# Designing a minibinder against a helical patch on an archaeal phosphatase-domain protein

A surface that mixes hydrophobic side chains with charged ones poses a double problem. A binder must fit the nonpolar groups closely enough to displace water, while leaving each charge either solvated or paired. The target here, an archaeal protein containing a tyrosine-specific protein phosphatase domain, presented such a surface to a helical minibinder of 64 residues.

Target sequence: MSRRRTGWESIILITSKSWRISKLDFTEIIPERLWIGAAPSKDDLVELKRKLGSGLVVMDLTGSNVEKSLCRELGVVYDERTPLVPESGQAIPISRLKIVSAVIGDNVDSGKKVVLHCLKGRGRSPTCAAAYLMQSGMSAADAKNTITSKRQVWAGADENYAGLLNDFGKIMEMTRSIF

Starting binder sequence: MSEEELEEFLEDLREGKLSLEEIKRFVRKHFKDEEEGRKFADKLIDIIIAAGEPTYKKLLERSR

Co-folded model of the target and the binder:
């Protein structure tokens, strides 16, 4: 009794899902330096490392540490300094925006490629990216427009984020003017 | 800068009594190196933020 390969088995081998690359839910905010997005899967982390190389730093805002051991296995730097674990209905404290912006700056100034993520990439990570742009010299309006134009799913239009970011932007402008 | 001078300045800062111009004069009087002055100013901002929204709102209003 002999068995022969059918044409569709050959087509299946050629079109194997092993050729597929995971679709990343990440948005480039600063060319070659800063991306924001949703919590990465294992496949997402593999693809991020392939695309961005050894300079990749994952900044996890969720505080869950779910991908920490996977980052270690893959040789991906995992930055733990910036958890923003929200309590239900509470805005991000302005002091936390300053801390997260400083850590983003640390990594960017060291020549790293920063992937900043929260759970869905719609709240915390876009808001922190806007704060970083303001700390770097942008007005609140320009920073918010930059994020909105690039990441349209951003929930930062709610009253708590908008007011918070306006105050942060003014404080950063004041800091720069002291000299 | 004496410790007494700094303590009085920080107390006024936390109470929201200082304008931006008064803060600028203090920093420029006591720090000639721009980098050291910037680091000190950043710490002052941390103090203002820690004092809360009423304090930094007053400062922003006086900075016009």
């Amino acid at each position: 009794m002999s068995r022969r390969r059918t044409g569709w088995e050959s087509i299946i081998l050629i079109t194997s899902k092993s050729w597929r690359i995971s679709k990343l839910d990440f948005t480039e905010i600063i060319p070659e330096r800063l991306w924001i997005g949703a919590a990465p899967s294992k496949d997402d982390l593999v693809e991020l490392k392939r695309k961005l190389g050894s300079g990749l730093v994952v900044m996890d805002l969720t505080g869950s540490n779910v991908e920490k051991s996977l980052c270690r296995e893959l040789g991906v730097v995992y930055d733990e300094r910036t958890p923003l674990v929200p309590e239900s209905g509470q805005a991000i404290p302005i002091s936390r925006l300053k801390i997260v912006s400083a850590v983003i700056g640390d990594n960017v100034d060291s020549g790293k490629k920063v992937v900043l993520h929260c759970l869905k990439g719609r709240g915390r990570s876009p808001t922190c990216a806007a704060a970083y742009l303001m700390q770097s010299g942008m007005s609140a309006a320009d920073a918010k427009n930059t994020i909105t134009s690039k990441r349209q799913v951003w929930a930062g239009a709610d009253e708590n984020y908008a007011g918070l970011l306006n105050d942060f932007g003014k404080i950063m402008e004041m800091t720069r003017s002291i000299f | 800068m004496s410790e007494e001078e700094l303590e009085e300045f920080l107390e006024d800062l936390r109470e929201g009594k200082l304008s931006l111009e008064e803060i600028k004069r203090f920093v420029r009087k006591h720090f000639k190196d721009e980098e050291e002055g910037r680091k000190f100013a950043d710490k002052l901002i941390d103090i203002i933020i820690a004092a809360g929204e009423p304090t930094y709102k007053k400062l922003l209003e006086r900075s016009r």

Every structure described below, and every gain, loss or tie in binding, was computed rather than measured.

In the starting model, binder helix 2 lay against target Met174, Ser177, Ile178 and Phe179. Helix 3 stretched from target Phe179 to Ile94, Ser95 and Lys98, and helix 4 covered the region around target Asp167 and Ile171. Each variant was made from the best design so far, called the incumbent, and compared with it. All mutations were in the binder, and all residues numbered above 64 belong to the target.

## 1. Gly37Tyr

Benchmarked against the starting design, the Gly37Tyr variant ranked far higher for predicted binding. Glycine, in helix 3, had only grazed target Phe179. The tyrosine rested against Thr175, Ile178 and Phe179 and formed a hydrogen bond to the backbone of Thr175. Elsewhere, binder Ile45 gained contact with Met172 and Ser63 with Met174, while Ile23 and Ala41 eased away from Ile178.

Tyrosine can bury nonpolar surface with its ring and anchor its tip through the hydroxyl, which plausibly accounted for the gain in this setting. The variant became the incumbent.

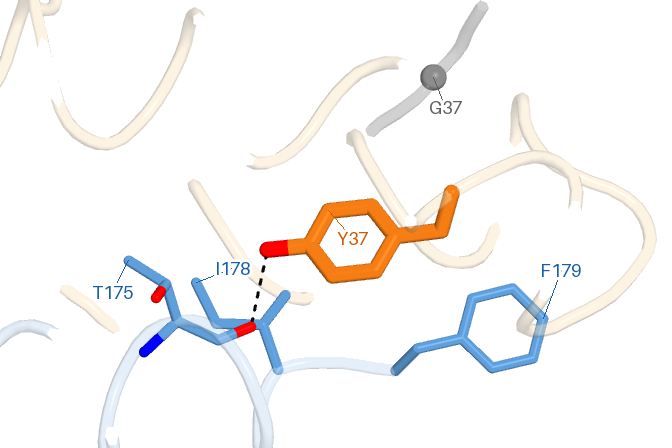
Gly37Tyr beside target Thr175, Ile178 and Phe179, with the old residue in gray, the new side chain in orange and the target's residues in blue. Only one of the repeated predictions is pictured each time, with dashes for its possible hydrogen bonds; the discussion ignores those that don't recur across predictions.

## 2. Ile23Val, Tyr37Phe and Lys57Arg

With Ile23Val, Tyr37Phe and Lys57Arg, the binder was predicted to hold the target more loosely. Phe37 still met target Ile178 and Phe179 but lost both the hydrogen bond and the packing with Thr175. In helix 2, Val23 sat more closely on Ile178 than isoleucine had, and in helix 4, Arg57 kept the salt bridge to Asp167.

The missing hydroxyl was a reasonable suspect, although its effect could not be separated from those of the other mutations. None was kept.

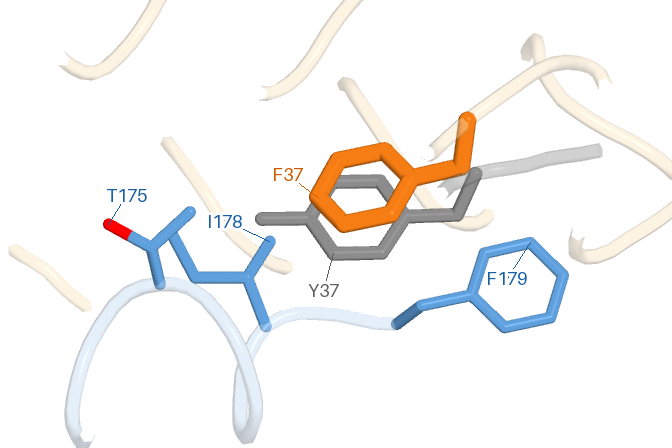
Tyr37Phe with target Thr175, Ile178 and Phe179.

## 3. Tyr37Ala

Predicted affinity for the Tyr37Ala variant went down sharply. The alanine methyl group just reached target Phe179 and replaced neither the hydrogen bond nor the ring's contacts with Thr175 and Ile178. Binder Ile45 gained contact with Ile171, but Leu60 lost it, and Ser63 left Met174.

As a single mutation, this showed that the incumbent of the time depended on the tyrosine side chain, which was retained.

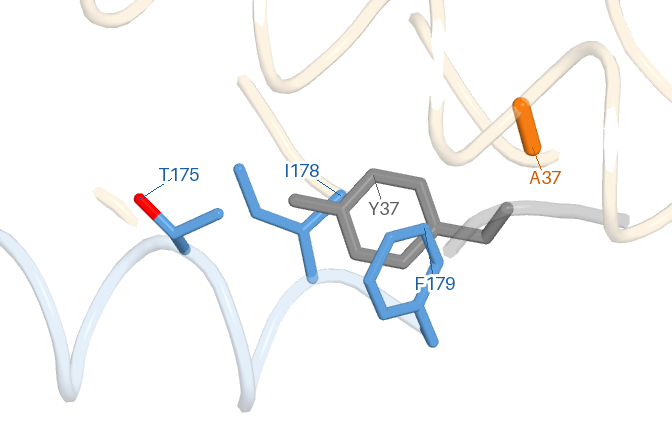
Tyr37Ala with target Thr175, Ile178 and Phe179.

## 4. Ile23Val and Leu59Arg

In the variant carrying Ile23Val and Leu59Arg, the modelled interaction with the target was greatly weakened. Leu59 in helix 4 had lain against target Met174, whereas arginine formed a salt bridge with Asp167. Binder Lys57 lost its own bridge to that aspartate, and Leu60 lost contact with Lys170. Val23 again met Ile178.

The new ion pair thus only replaced an existing one, and a hydrophobic contact was given up with it. That exchange may have caused the loss, though Ile23Val was never tested alone. The incumbent stood.

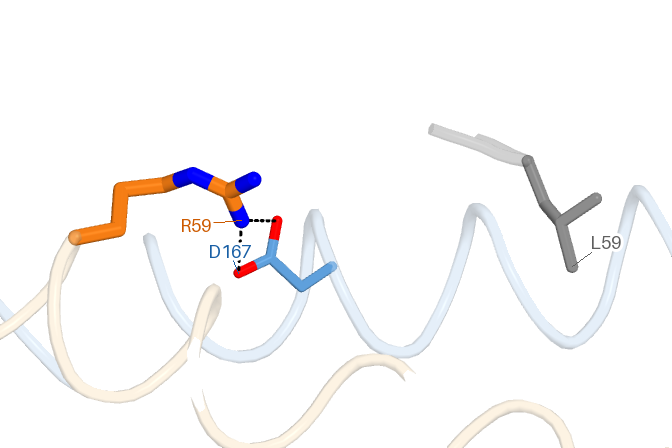
Leu59Arg and target Asp167, with the old binder superimposed on the new pose.

## 5. Glu34Ser and Lys57Ala

The thing to know about Glu34Ser with Lys57Ala is that the pair severely weakened the predicted interaction. In the incumbent, Glu34 of helix 3 leaned on target Phe179, and Lys57 lay against Asp167 in a salt bridge. The variant could not be placed reliably on the target, so its contacts were unknown.

Alanine cannot pair with a carboxylate, and binder Glu53 had also been close to Asp167, so removing the lysine may have left a repulsion uncompensated. Shortening residue 34 could have contributed too. Both mutations were discarded.

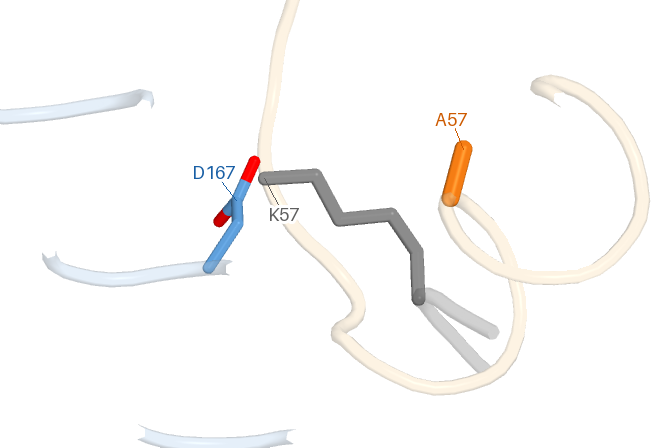
Lys57Ala with target Asp167.

## 6. Tyr56Val

Set against the incumbent, the Tyr56Val variant ranked far lower for computed binding. Tyr56 in helix 4 had spanned target Ile94, Asp167 and Ile171, linking segments far apart in the target's sequence. With valine, no trustworthy arrangement of the complex emerged.

Valine was probably too short to cover the same surface, and its branching near the backbone also suits a helix poorly. Tyr56 stayed.

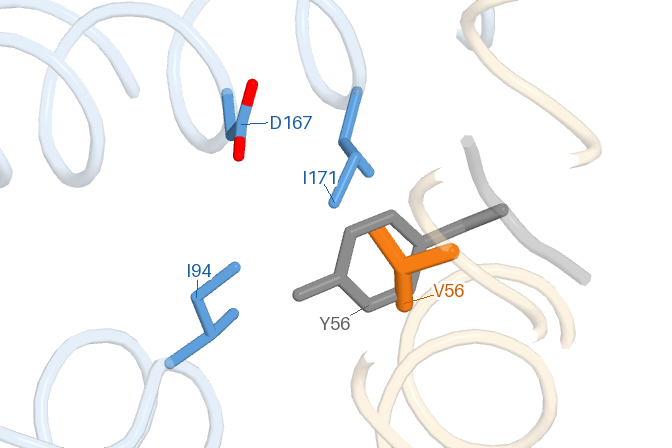
Tyr56Val with target Ile94, Asp167 and Ile171.

## 7. Phe31Leu, Leu59Asn and Leu60Trp

As for Phe31Leu, Leu59Asn and Leu60Trp, this binder was expected to bind much more loosely. Phe31, in a loop, had touched target Phe179, and Leu59 had touched Met174; neither replacement held a consistent contact. Leu60 in helix 4 had covered Lys170, Ile171 and Met174, but tryptophan met Met174 and Ile178, and the binder shifted on the target. Binder Arg28 also lost its hydrogen bond to the Ile178 backbone.

Removing nonpolar surface in some places while adding bulk in another apparently spoiled the fit, though no single mutation could be blamed. The incumbent was unchanged.

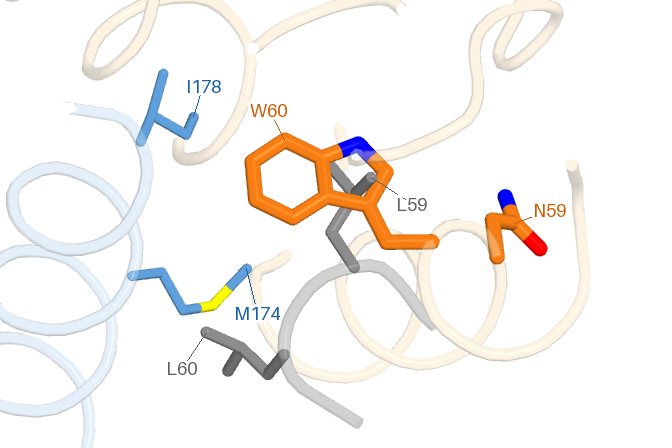
Leu60Trp and Leu59Asn near target Met174 and Ile178, with the old binder superimposed on the new pose.

## 8. Asp42Glu and Ile48Trp

Predicted affinity for the variant with Asp42Glu and Ile48Trp fell steeply. Both positions lay in helix 3, where Asp42 had paired with target Lys98 and Ile48 had lightly brushed Met174 and Thr175. The new complex was too uncertain to interpret.

Glutamate preserves the charge, so the bulky tryptophan seemed the likelier cause, but a longer acid can also upset the geometry of a salt bridge. Neither mutation was carried forward.

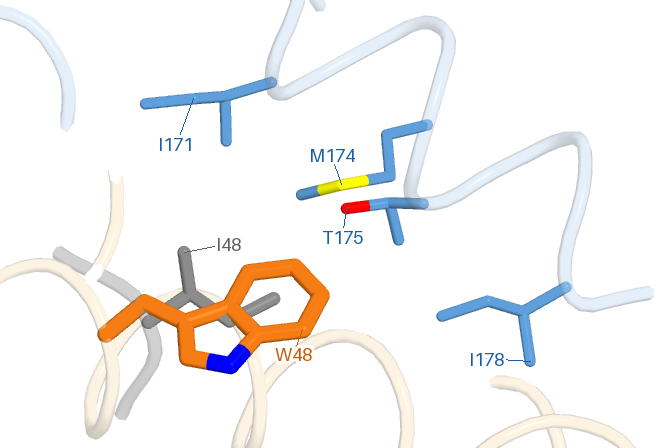
Ile48Trp with target Ile171, Met174, Thr175 and Ile178.

## 9. Tyr37Gln and Leu59Gln

In the variant with Tyr37Gln and Leu59Gln, the computed interaction was weakened. Gln37 kept contact with target Phe179 but not with Thr175 or Ile178, and its amide did not reproduce the tyrosine's hydrogen bond. Gln59 still lay on Met174, while binder Arg28 moved its hydrogen bond from the backbone of Ile178 to that of Phe179.

Both mutations set a polar amide against nonpolar surface, where shedding water probably cost more than the contact repaid. The incumbent remained.

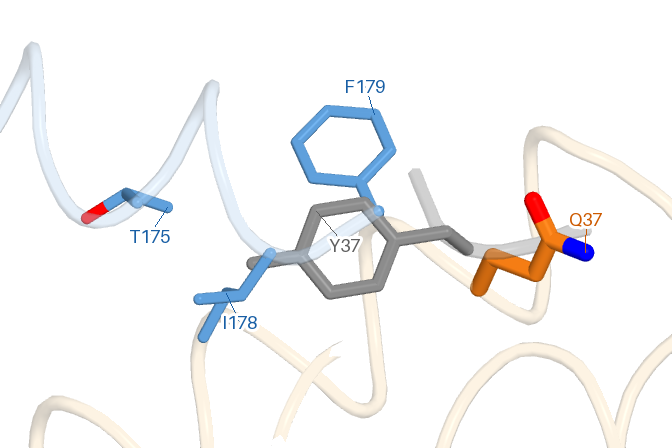
Tyr37Gln with target Thr175, Ile178 and Phe179.

## 10. Lys32Val, Ile49Trp and Lys57His

The main point about Lys32Val, Ile49Trp and Lys57His is that together they greatly weakened predicted binding. Beforehand, loop residue Lys32 had skimmed target Phe179, Ile49 in helix 3 had rested on Ile94 and Ser95, and Lys57 had paired with Asp167. Afterwards, the binder had no dependable position.

Histidine is mostly uncharged at neutral pH and would be a poor substitute in a salt bridge, while tryptophan may have been too large for its site. These explanations could not be told apart, and the variant was dropped.

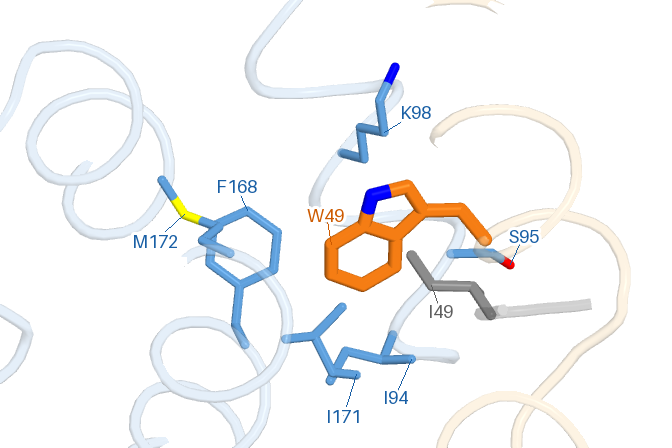
Ile49Trp with target Ile94, Ser95, Lys98, Phe168, Ile171 and Met172.

## 11. Lys32Met

Benchmarked against the incumbent, the Lys32Met variant ranked about equally for predicted binding. Methionine, like lysine, made only glancing contact with target Phe179. This loop position appeared too peripheral for the loss of its charge to matter, and Lys32 was kept.

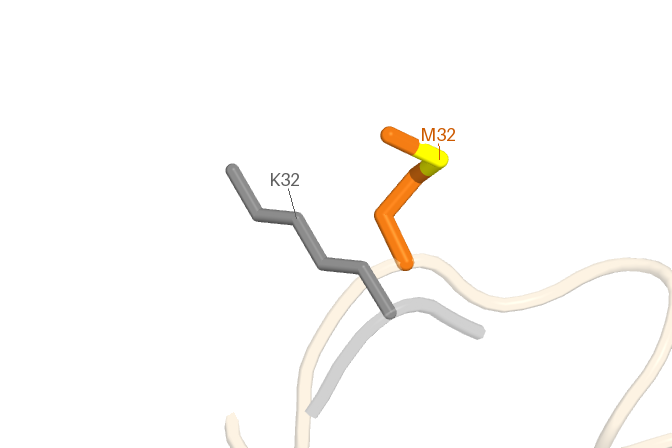
Lys32Met, with no target residue near enough to be drawn.

## 12. Glu34Lys and Ile49Phe

With Glu34Lys and Ile49Phe, the binder was predicted to hold the target more tightly. Phe49 kept the isoleucine's contacts with target Ile94 and Ser95 and extended to Lys98, Phe168, Ile171 and Met172. Lys34 only skirted Arg176 and Phe179, whereas glutamate had rested on Phe179. Binder Asp42 gained a salt bridge with Arg176, Ala41 met the same arginine, and Leu60 lost contact with Met174.

A phenyl ring filling the largely hydrophobic space between the target's helices was the most plausible explanation, although Ile49Phe was not tested alone. Both mutations joined Tyr37 in the new incumbent.

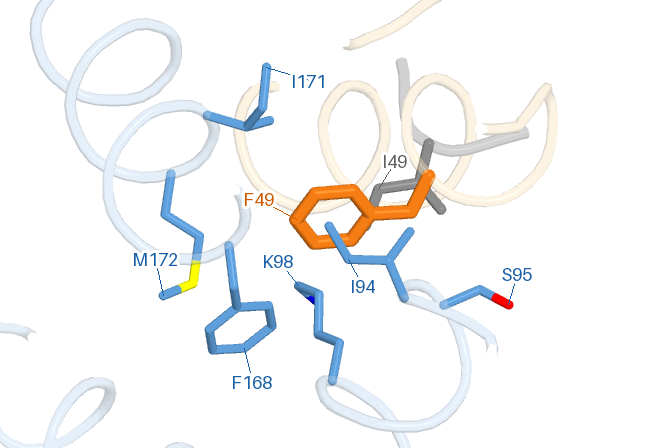
Ile49Phe with target Ile94, Ser95, Lys98, Phe168, Ile171 and Met172.

## 13. Asp42Lys

Predicted affinity for the Asp42Lys variant dropped a long way. Asp42 had formed salt bridges with target Lys98 and Arg176, but lysine found no lasting partner. Neighbouring contacts went too: binder Ala41 and Ile45 left Arg176, and Asp46 no longer pressed against Lys98.

Placing a positive charge near these basic residues offered a natural explanation, at least with the rest of this incumbent unchanged. Asp42 was retained.

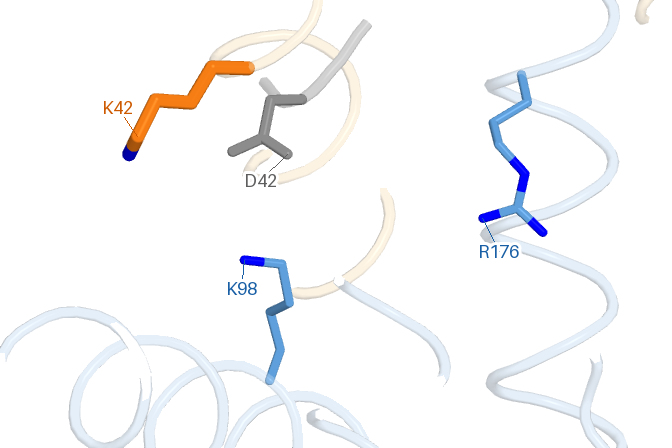
Asp42Lys with target Lys98 and Arg176.

## 14. Tyr37Ala and Asp42Lys

In the variant combining Tyr37Ala and Asp42Lys, the modelled interaction was roughly preserved. Ala37 touched target Phe179 but lacked the contact with Ile178 and the hydrogen bond to Thr175. Lys42 formed no salt bridge and merely grazed Lys98 and Thr175. Meanwhile, binder Ile23 and Lys24 gained contact with Met174, and Lys24 formed a hydrogen bond to Ser177, as Val27 and Phe31 left Phe179.

Each mutation alone had been very damaging in the predictions, Tyr37Ala on an earlier incumbent. Removing the ring may have let helix 2 settle differently and compensate, but the contacts did not fully explain the tie. The effects of mutations evidently could not just be added. The incumbent stayed.

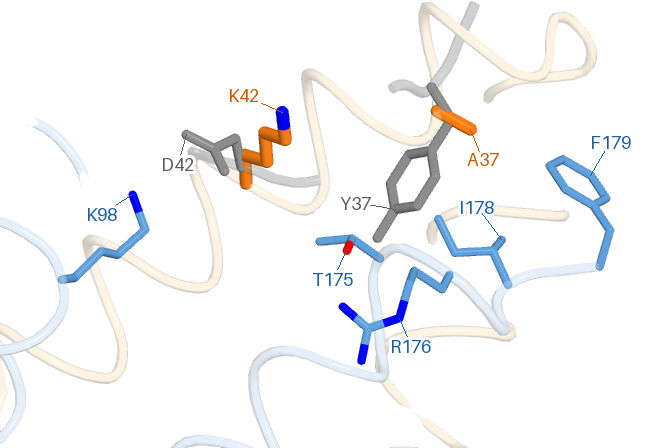
Tyr37Ala and Asp42Lys with target Lys98, Thr175, Arg176, Ile178 and Phe179.

## 15. Lys34Glu, Tyr37Gly and Leu44Ala

The thing to know about Lys34Glu, Tyr37Gly and Leu44Ala is that together they strengthened the predicted interaction. Glu34 regained its contact with target Phe179, while Gly37 gave up the hydrogen bond and only brushed Ile178 and Phe179. Leu44 in helix 3 had touched Thr175, but alanine made no persistent contact. Binder Asp42 lost its bridge to Arg176.

As in variant 14, binder Ile23 and Lys24 met Met174, and Lys24 formed a hydrogen bond to Ser177. Less bulk on helix 3 may have allowed helix 2 to engage more closely, although the share of each mutation was unknown. The variant became the incumbent.

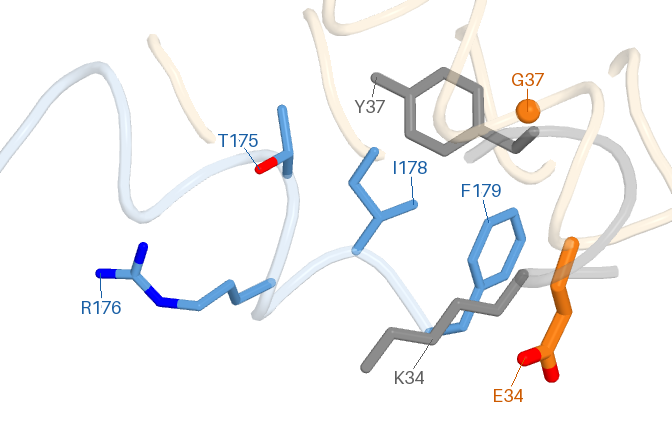
Tyr37Gly and Lys34Glu with target Thr175, Arg176, Ile178 and Phe179.

## The resulting design

Variant 15 was the best design overall, with a confidently modelled interface and far better predicted binding than the start. Because positions 34 and 37 had reverted, it differed from the start only by Leu44Ala and Ile49Phe.

Final binder sequence: MSEEELEEFLEDLREGKLSLEEIKRFVRKHFKDEEEGRKFADKAIDIIFAAGEPTYKKLLERSR

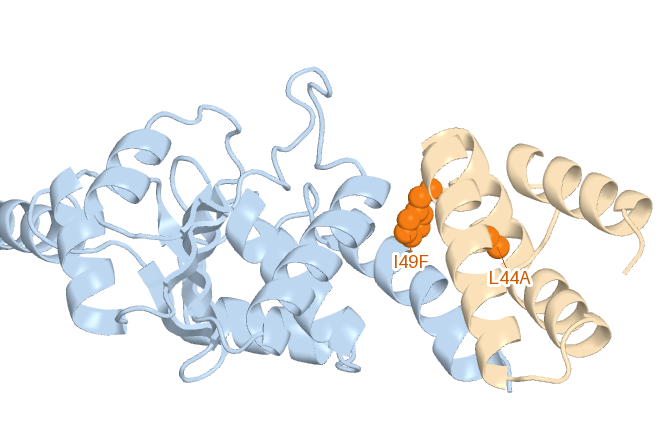
The whole final complex, with the target in pale blue, the binder in pale orange and the side chains that differ from the start as orange spheres.

## What this target wants from a binder

The predictions favored a hydrophobic centre built on aromatic rings, with binder Phe49 among target Ile94, Phe168, Ile171 and Met172, and Tyr56 across Ile94, Asp167 and Ile171. Aliphatic Ile45 and Leu60 supported them, while Leu20, Ile23 and Val27 covered Met174 and Ile178. Around this centre, the best model placed binder Asp42 and Asp46 opposite Lys98, and Lys57 opposite Asp167. Binder Lys24 supplied a hydrogen bond to Ser177, and Arg28 and Arg38 bonded to the target's backbone.

The preference at binder position 37 depended on its surroundings. Tyrosine was favored in the starting background, yet glycine served in the best design, alongside Ala44 and Phe49.

The predictions argued against shrinking Tyr56 to valine, and against reversing the charge at position 42 while Tyr37 was present. Less certainly, since these mutations came in combinations, they disfavored tryptophan at binder positions 48, 49 and 60, polar or charged replacements for Leu59, and loss of the positive charge at position 57.